The target is a phage head-tail connector protein from Planococcaceae.

Target sequence: MDYKPSEKDIDEIKSINGISAEVTKHDDYYRTMLPMLLEVVVGHTNNTFGGVYPDGSINLPGPVKIYLAKALERSLMTTGLKSRSMGSVSYSYDTSVPKELEGFLAPYKKVRFRASR

Starting nanobody binder, numbered sequentially along its chain: QVQLQESGGGLVMTGGSLRLSCAVSGRPLGLLAIAWFRQAPGKEREFVSGMFGLTGLSYSADSVKDRFTISRDKTKNTVYLQMNSLKPEDTAVYYCAARRLRILRLLLRPEDVDYWGQGTQVTVSS

A model of the two together, with the target as the first chain:
């Protein structure tokens, strides 16, 4: 099943960043970028968090949700200062975890059998 | 270790359809980016369509995006390429490719690939 951010997920992201639910001008950007930023989390932690449920949701720990909200805010400040089409976002986007946000992800890192190699 | 086994290639008439399968063993799809590449005689291997195994986020090359659809079945740990409205220029060896998510990048370039399948021939005749 494909990951599909819900309206509740978008509202939660906005709440973490101090944005009212009634402010919807960036909701499409959030919907587009959340799957990409979640893949950054998966790649960094080697953790699928139990996978995507049949309804398209994923059960994320609170700190991971905070990471995603802050990463979106950071991304929006960089791109939101420029006129952009959301439909042309490049899938060759290569992002790393900012050092100031690493603490939100560190507890959820899984070792991929590195000791056995 | 991660292994990729393609199937479903063959001979098909122009306008026909074909579905390729890539069975993945050794690692769950949710920890991989998976893509299909193809290589026609005398040409470089080129990206066709790719996806992230967990979220299903996908992207297809402009030349095929209206005709080809990438999908997966997590239960079977298998990725598919549905190819419709086939043209002679789609004739190529099709390769399944996978990458671990070390640094996030949708798998668009051959040099990004960690694991290759053996390839399966698709031939589209007039």

All structures and binding effects here are computational predictions, not experimental measurements.

## Mutant 1: L31G/F52L

Q: The binder's L31 (CDR1) rests against target N46 and T48, and its F52 (CDR2) against target E39. Is L31G/F52L better, worse or the same for binding?

A: Better, by prediction, so it becomes the running best. The binder shifts, and L52 meets target M36 and E39. The backbones of binder G31, G53 and L54 gain hydrogen bonds to target E39. Less bulk may let the loops close around that glutamate, though neither mutation can be credited alone.

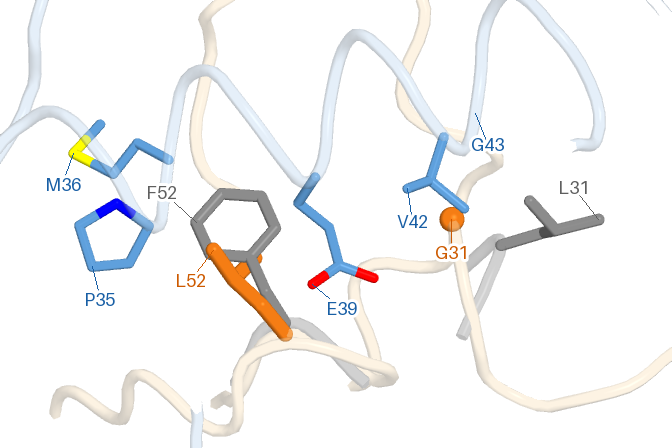
L31G/F52L near target M36 and E39, with the old binder overlaid on the new pose, old side chains gray, new ones orange and target residues blue. These views use one predicted model apiece and draw its polar contacts as dashes; the text counts only contacts that most of the models share.

## Mutant 2: G30M/L52N

Q: Binder G30 grazes target E39, V42 and F113, while L52 lies against target M36 and E39. G30M/L52N: good idea or bad?

A: Bad idea; predicted binding drops sharply, and no reliable pose emerges. Methionine may crowd CDR1, or polar asparagine may suit the target's M36 poorly.

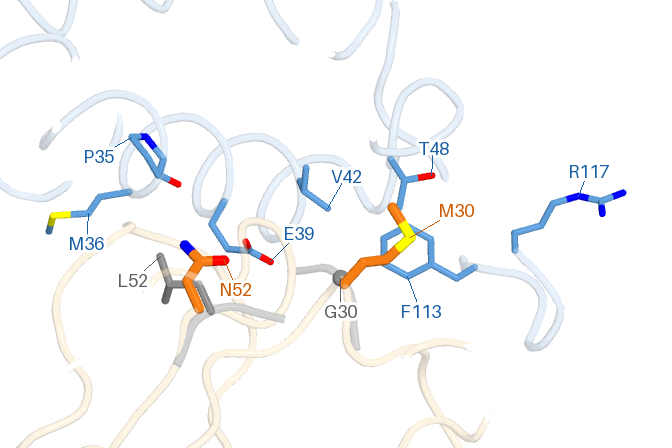
G30M/L52N overlaid on the earlier pose near target M36, E39 and F113.

## Mutant 3: P28W/L101N

Q: Binder P28 touches target F113, and L101 (CDR3) touches target E39 and V40. Does P28W/L101N improve binding?

A: No, predicted binding is far worse, and the placement is uncertain. Losing either proline's rigidity or leucine's hydrophobic contact could be responsible.

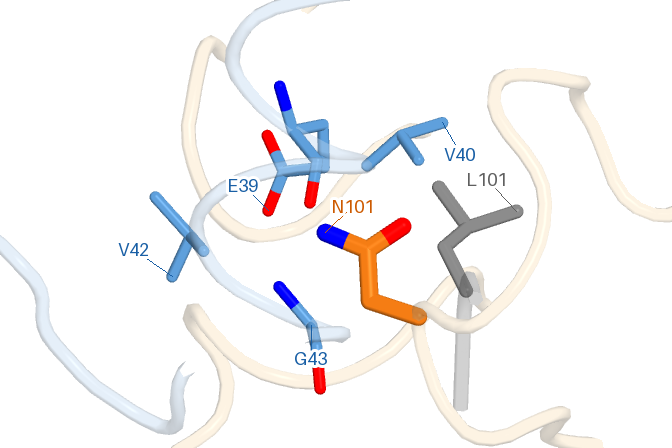
L101N overlaid on the earlier pose near target E39 and V40.

## Mutant 4: L29I/R99A

Q: Binder L29 only brushes target E39, and R99 has no lasting target contact. Is L29I/R99A worth it?

A: Probably, yes. A gain in binding is predicted, making this the running best. Neither new residue adds a contact, but the pose moves. Binder L101 and R102 gain backbone hydrogen bonds to target T95, while binder R27, P28 and R100 lose contacts. The benefit may come indirectly, through loop shape.

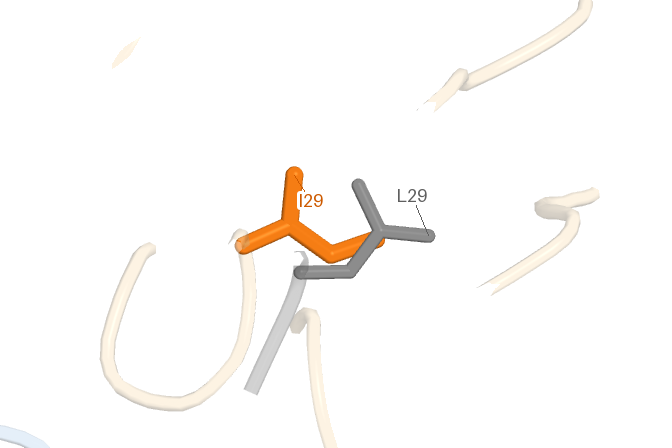
L29I, with no target residue close enough to draw.

## Mutant 5: R27W/R102V

Q: Binder R27 sits near the like-charged target R112, and R102's backbone bonds to target T95. How does R27W/R102V compare with the running best?

A: Much worse, in the prediction. W27 lies against target R112 and V102 keeps the backbone bond, so the contacts do not explain the drop.

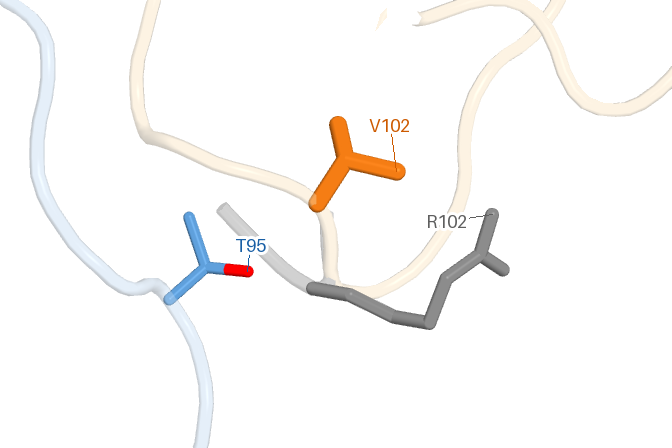
R102V beside target T95.

## Mutant 6: I29K/L32V

Q: Binder I29 and L32 each skim target E39. Is I29K/L32V a good idea?

A: Bad idea; computed binding falls steeply, with no dependable pose. These hydrophobic residues may support CDR1's shape, which added charge or reduced bulk could disturb.

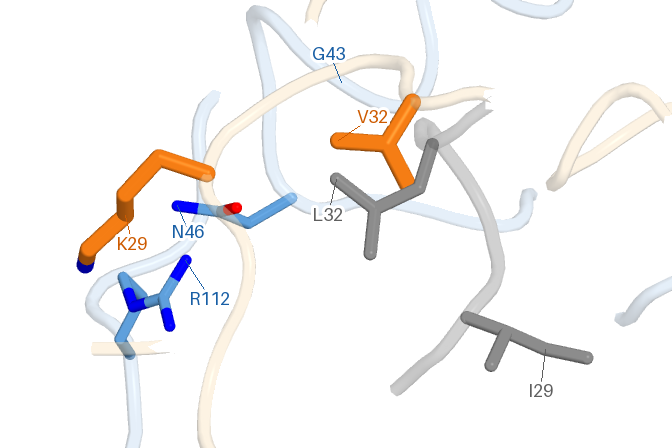
I29K/L32V overlaid on the earlier pose near target G43, N46 and R112.

## Mutant 7: G31H

Q: Binder G31 hydrogen-bonds to target E39 through its backbone. Does G31H improve binding?

A: No, it makes predicted binding far worse. H31 touches target N46 and T48 and hydrogen-bonds to the former, but binder positions 31 and 53 lose their backbone bonds to target E39. A side chain here probably keeps the loops from closing in.

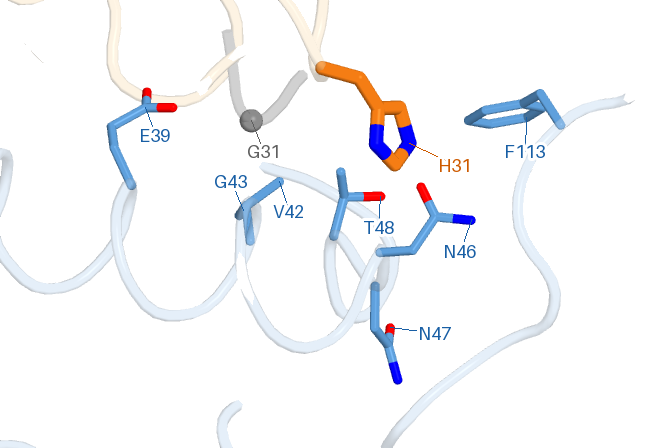
G31H among target E39, N46 and T48.

## Mutant 8: R100E/R102H

Q: Binder R100 is near the positive target R112, and R102's backbone bonds to target T95. Is R100E/R102H worth trying?

A: Not for binding; little change is expected, so the running best stays. E100 finds no stable partner. The pose shifts, and CDR3 trades backbone bonds to target Y93 and T95 for contacts with target M33 and M36, perhaps an even exchange.

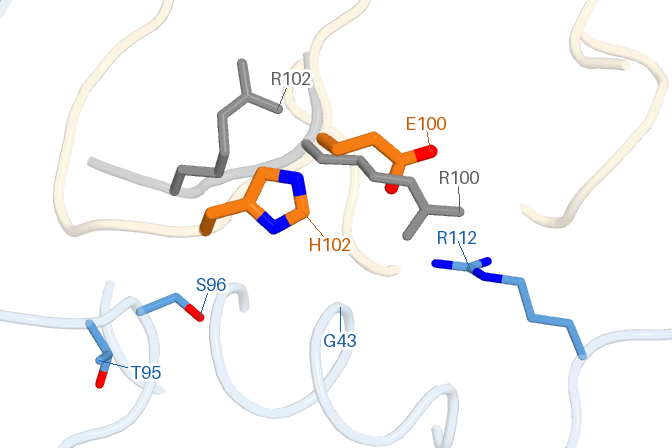
R100E/R102H near target T95 and R112.

## Mutant 9: L52W

Q: Binder L52 nestles against target M36 and E39. Is L52W better, worse or the same?

A: Far worse, by prediction. W52 touches the same residues, but binder L54 loses target T48, and binder T55 loses its bond to target P35 and contact with target L38. The large ring probably displaces its CDR2 neighbours.

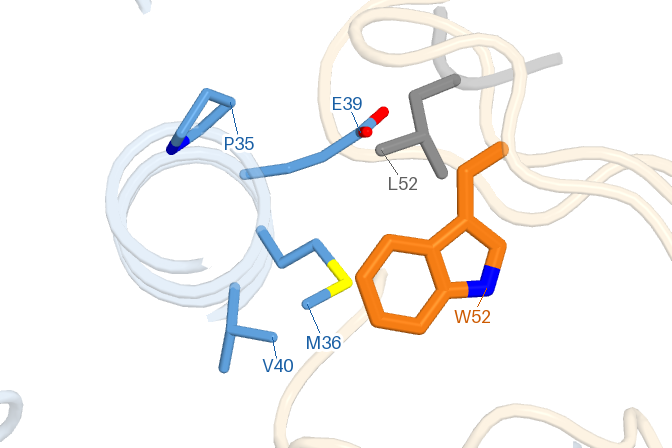
L52W against target M36 and E39.

## Mutant 10: R100S/R102H

Q: Binder R100 lies close to target R112, and R102 has its backbone bond to target T95. R100S/R102H: good idea or bad?

A: Neither, really. Predicted binding holds steady, and the mutations are dropped. S100 has no persistent contact, H102 grazes target Y91 and Y93, and binder L106 reaches target M36. Neither arginine seems essential.

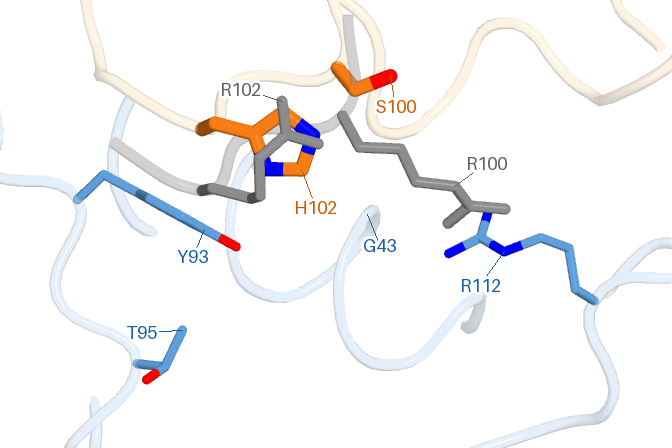
R100S/R102H near target Y93, T95 and R112.

## Mutant 11: L54I

Q: Binder L54 touches target V42, T48 and V52, and its backbone bonds to target E39. Does L54I improve binding?

A: No, it is predicted to be roughly neutral and is not kept. I54 loses the target valines but retains target T48 and the backbone bond, which apparently suffice.

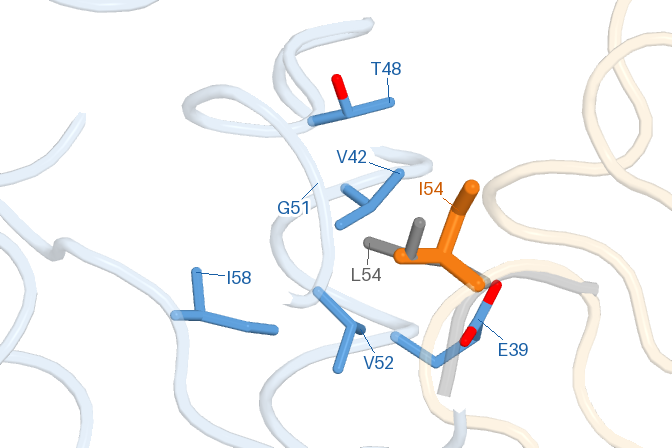
L54I near target V42, T48 and V52.

## Mutant 12: G31Q/L104F

Q: Binder G31's backbone bonds to target E39. Binder L104 sits among target M36, L37, V40 and Y93, pairing backbones with that tyrosine. Is G31Q/L104F worth it?

A: Probably not; binding is predicted to fall heavily, and the pose is unresolved. Glutamine may obstruct as histidine seemed to, so the effect of L104F itself is unknown.

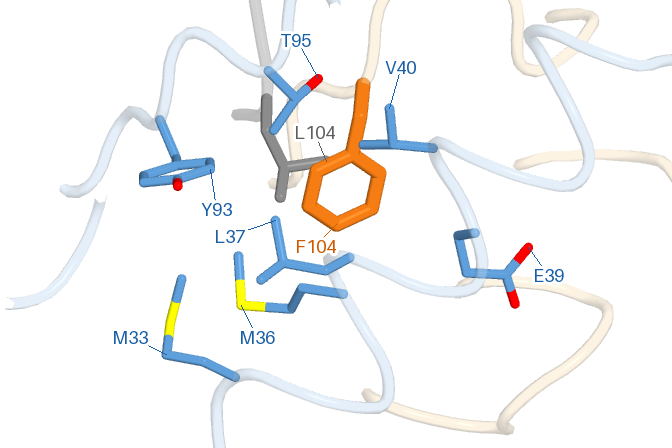
L104F among target M36, L37, V40 and Y93.

## Mutant 13: Y59A

Q: Binder Y59, in CDR2, leans on target V89. Is Y59A better, worse or the same?

A: About the same, by prediction, so the running best stands. Alanine gives up the contact, which suggests it contributes little.

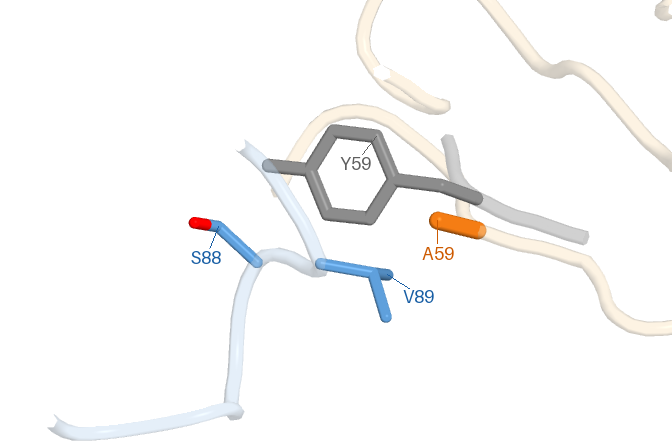
Y59A near target S88 and V89.

## Mutant 14: L54Y

Q: Binder L54 fits against target V42, T48 and V52, with a backbone bond to target E39. Is L54Y a good idea or a bad one?

A: Neither; modelled binding hardly moves, and leucine stays. Y54 keeps those contacts, reaches target I58 and hydrogen-bonds to target T48's backbone. The cost of taking its hydroxyl out of water may cancel the gains.

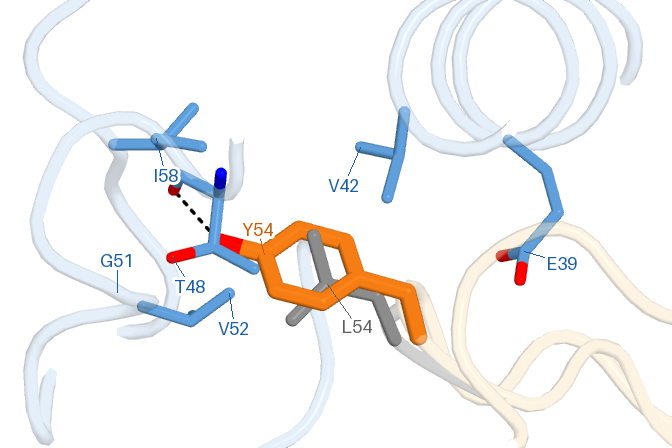
L54Y among target V42, T48, V52 and I58.

## Mutant 15: L52S

Q: Binder L52 covers part of target M36 and E39. Does L52S improve binding?

A: No, predicted binding is much worse, without a trustworthy pose. Small, polar serine probably leaves a gap. Given the tryptophan result, this position seems to need a medium-sized hydrophobic residue.

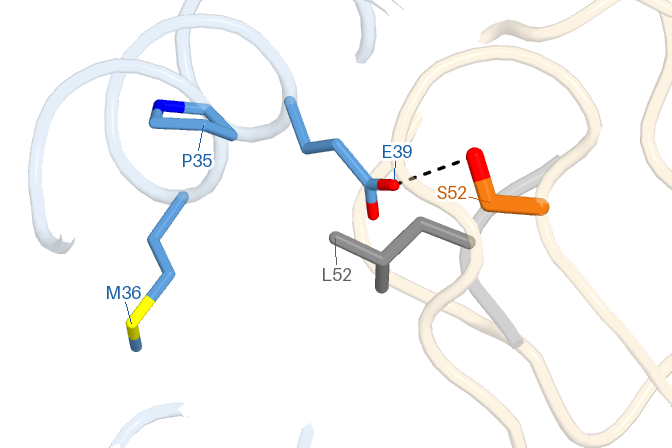
L52S overlaid on the earlier pose near target P35, M36 and E39.

## Mutant 16: L54F

Q: Binder L54 contacts target V42, T48 and V52, and bonds to target E39 by its backbone. Is L54F worth making?

A: Probably, yes. Stronger binding is predicted, and this becomes the running best. F54 retains those contacts and adds target L38, G51 and I58. Its ring likely fills this mostly hydrophobic pocket better than leucine or isoleucine, without tyrosine's hydroxyl to accommodate.

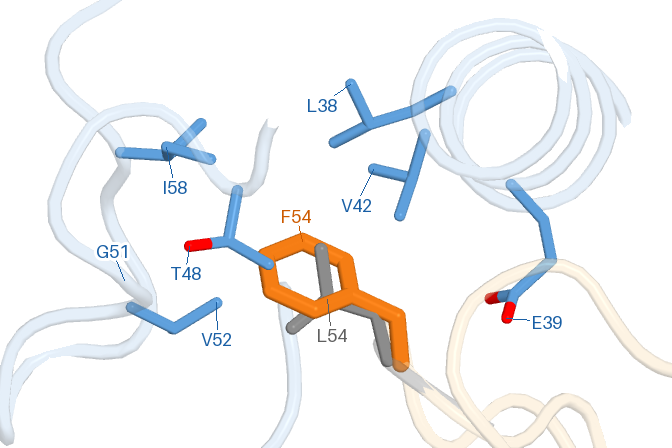
L54F among target L38, V42, T48, G51, V52 and I58.

## Mutant 17: G31D/G53N

Q: Binder G31 and G53 both make backbone bonds to target E39. Is G31D/G53N better, worse or the same?

A: Far worse, by prediction. N53 keeps its bond, but D31 loses steady contact, and binder F54, T55 and K74 each lose an interaction. Crowding, or aspartate's repulsion of the target glutamate, could be the cause.

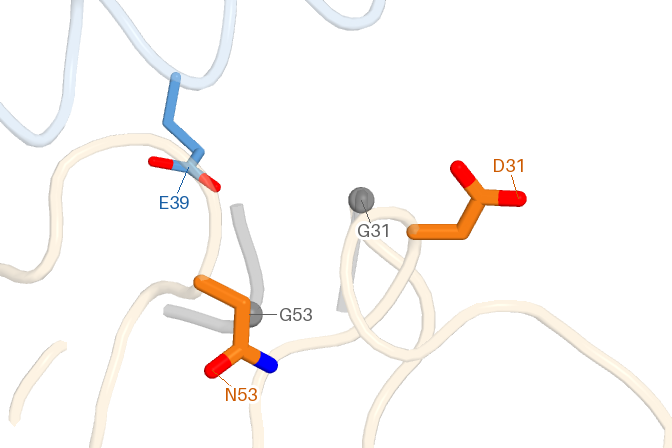
G31D/G53N near target E39, with the old binder overlaid on the new pose.

## Mutant 18: I29F/I103E

Q: Binder I29 lightly touches target E39, and I103 rests on target S92. I29F/I103E: good idea or bad?

A: Neither, really. Computed binding stays about level, and the mutations are not kept. F29 still only brushes target E39, while E103 skims target Y93 and T95. Both positions seem peripheral to the interface.

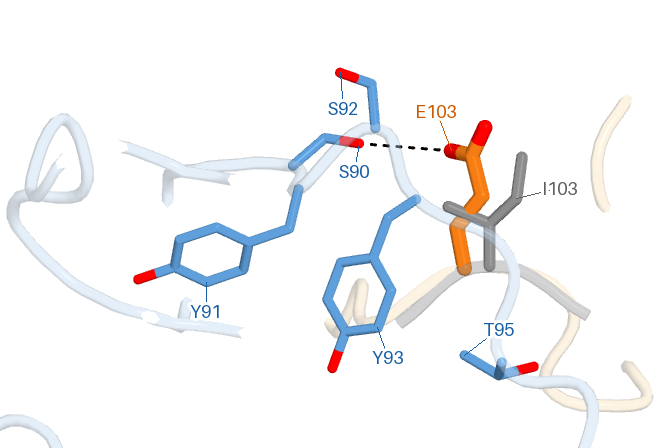
I103E near target S92, Y93 and T95.

## The best design

Mutant 16 is the best overall, carrying L29I/L31G/F52L/L54F/R99A. It is predicted to bind far better than the start, with a confidently modelled interface.

Final sequence: QVQLQESGGGLVMTGGSLRLSCAVSGRPIGGLAIAWFRQAPGKEREFVSGMLGFTGLSYSADSVKDRFTISRDKTKNTVYLQMNSLKPEDTAVYYCAAARLRILRLLLRPEDVDYWGQGTQVTVSS

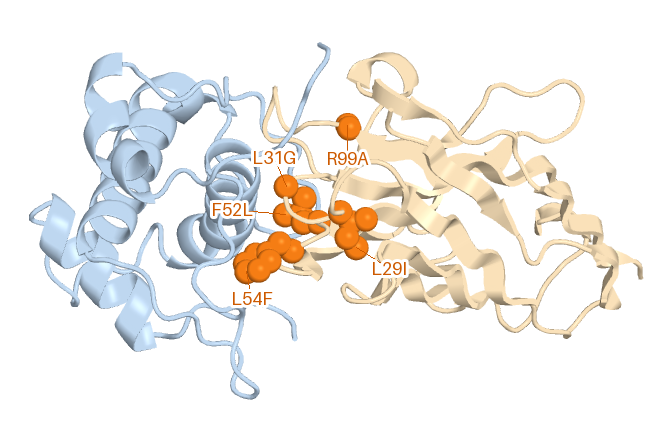
The final complex, with the target pale blue, the binder pale orange and mutated side chains as orange spheres.

## What this target wants

The predictions favor a binder that surrounds target E39 with hydrogen bonds, here from G31, G53, F54 and T55. They favor glycine at binder position 31, leucine at 52 against target M36, and phenylalanine at 54 in the pocket around target V42, V52 and I58.

In the model, CDR3 adds hydrophobic contact from L101 and L104 to the target helix around V40, plus backbone bonds to target Y93 and T95. Binder T55 pairs backbones with target Y3, and framework R72 forms a salt bridge with target D2. None of these binder residues was changed alone, so their importance is inferred from contacts. Binder positions 59, 100 and 103 look tolerant.

The predictions argue against adding a side chain at binder position 31, or putting a very bulky or small polar one at 52. They also caution against new contacts that cost the backbone bonds to target E39.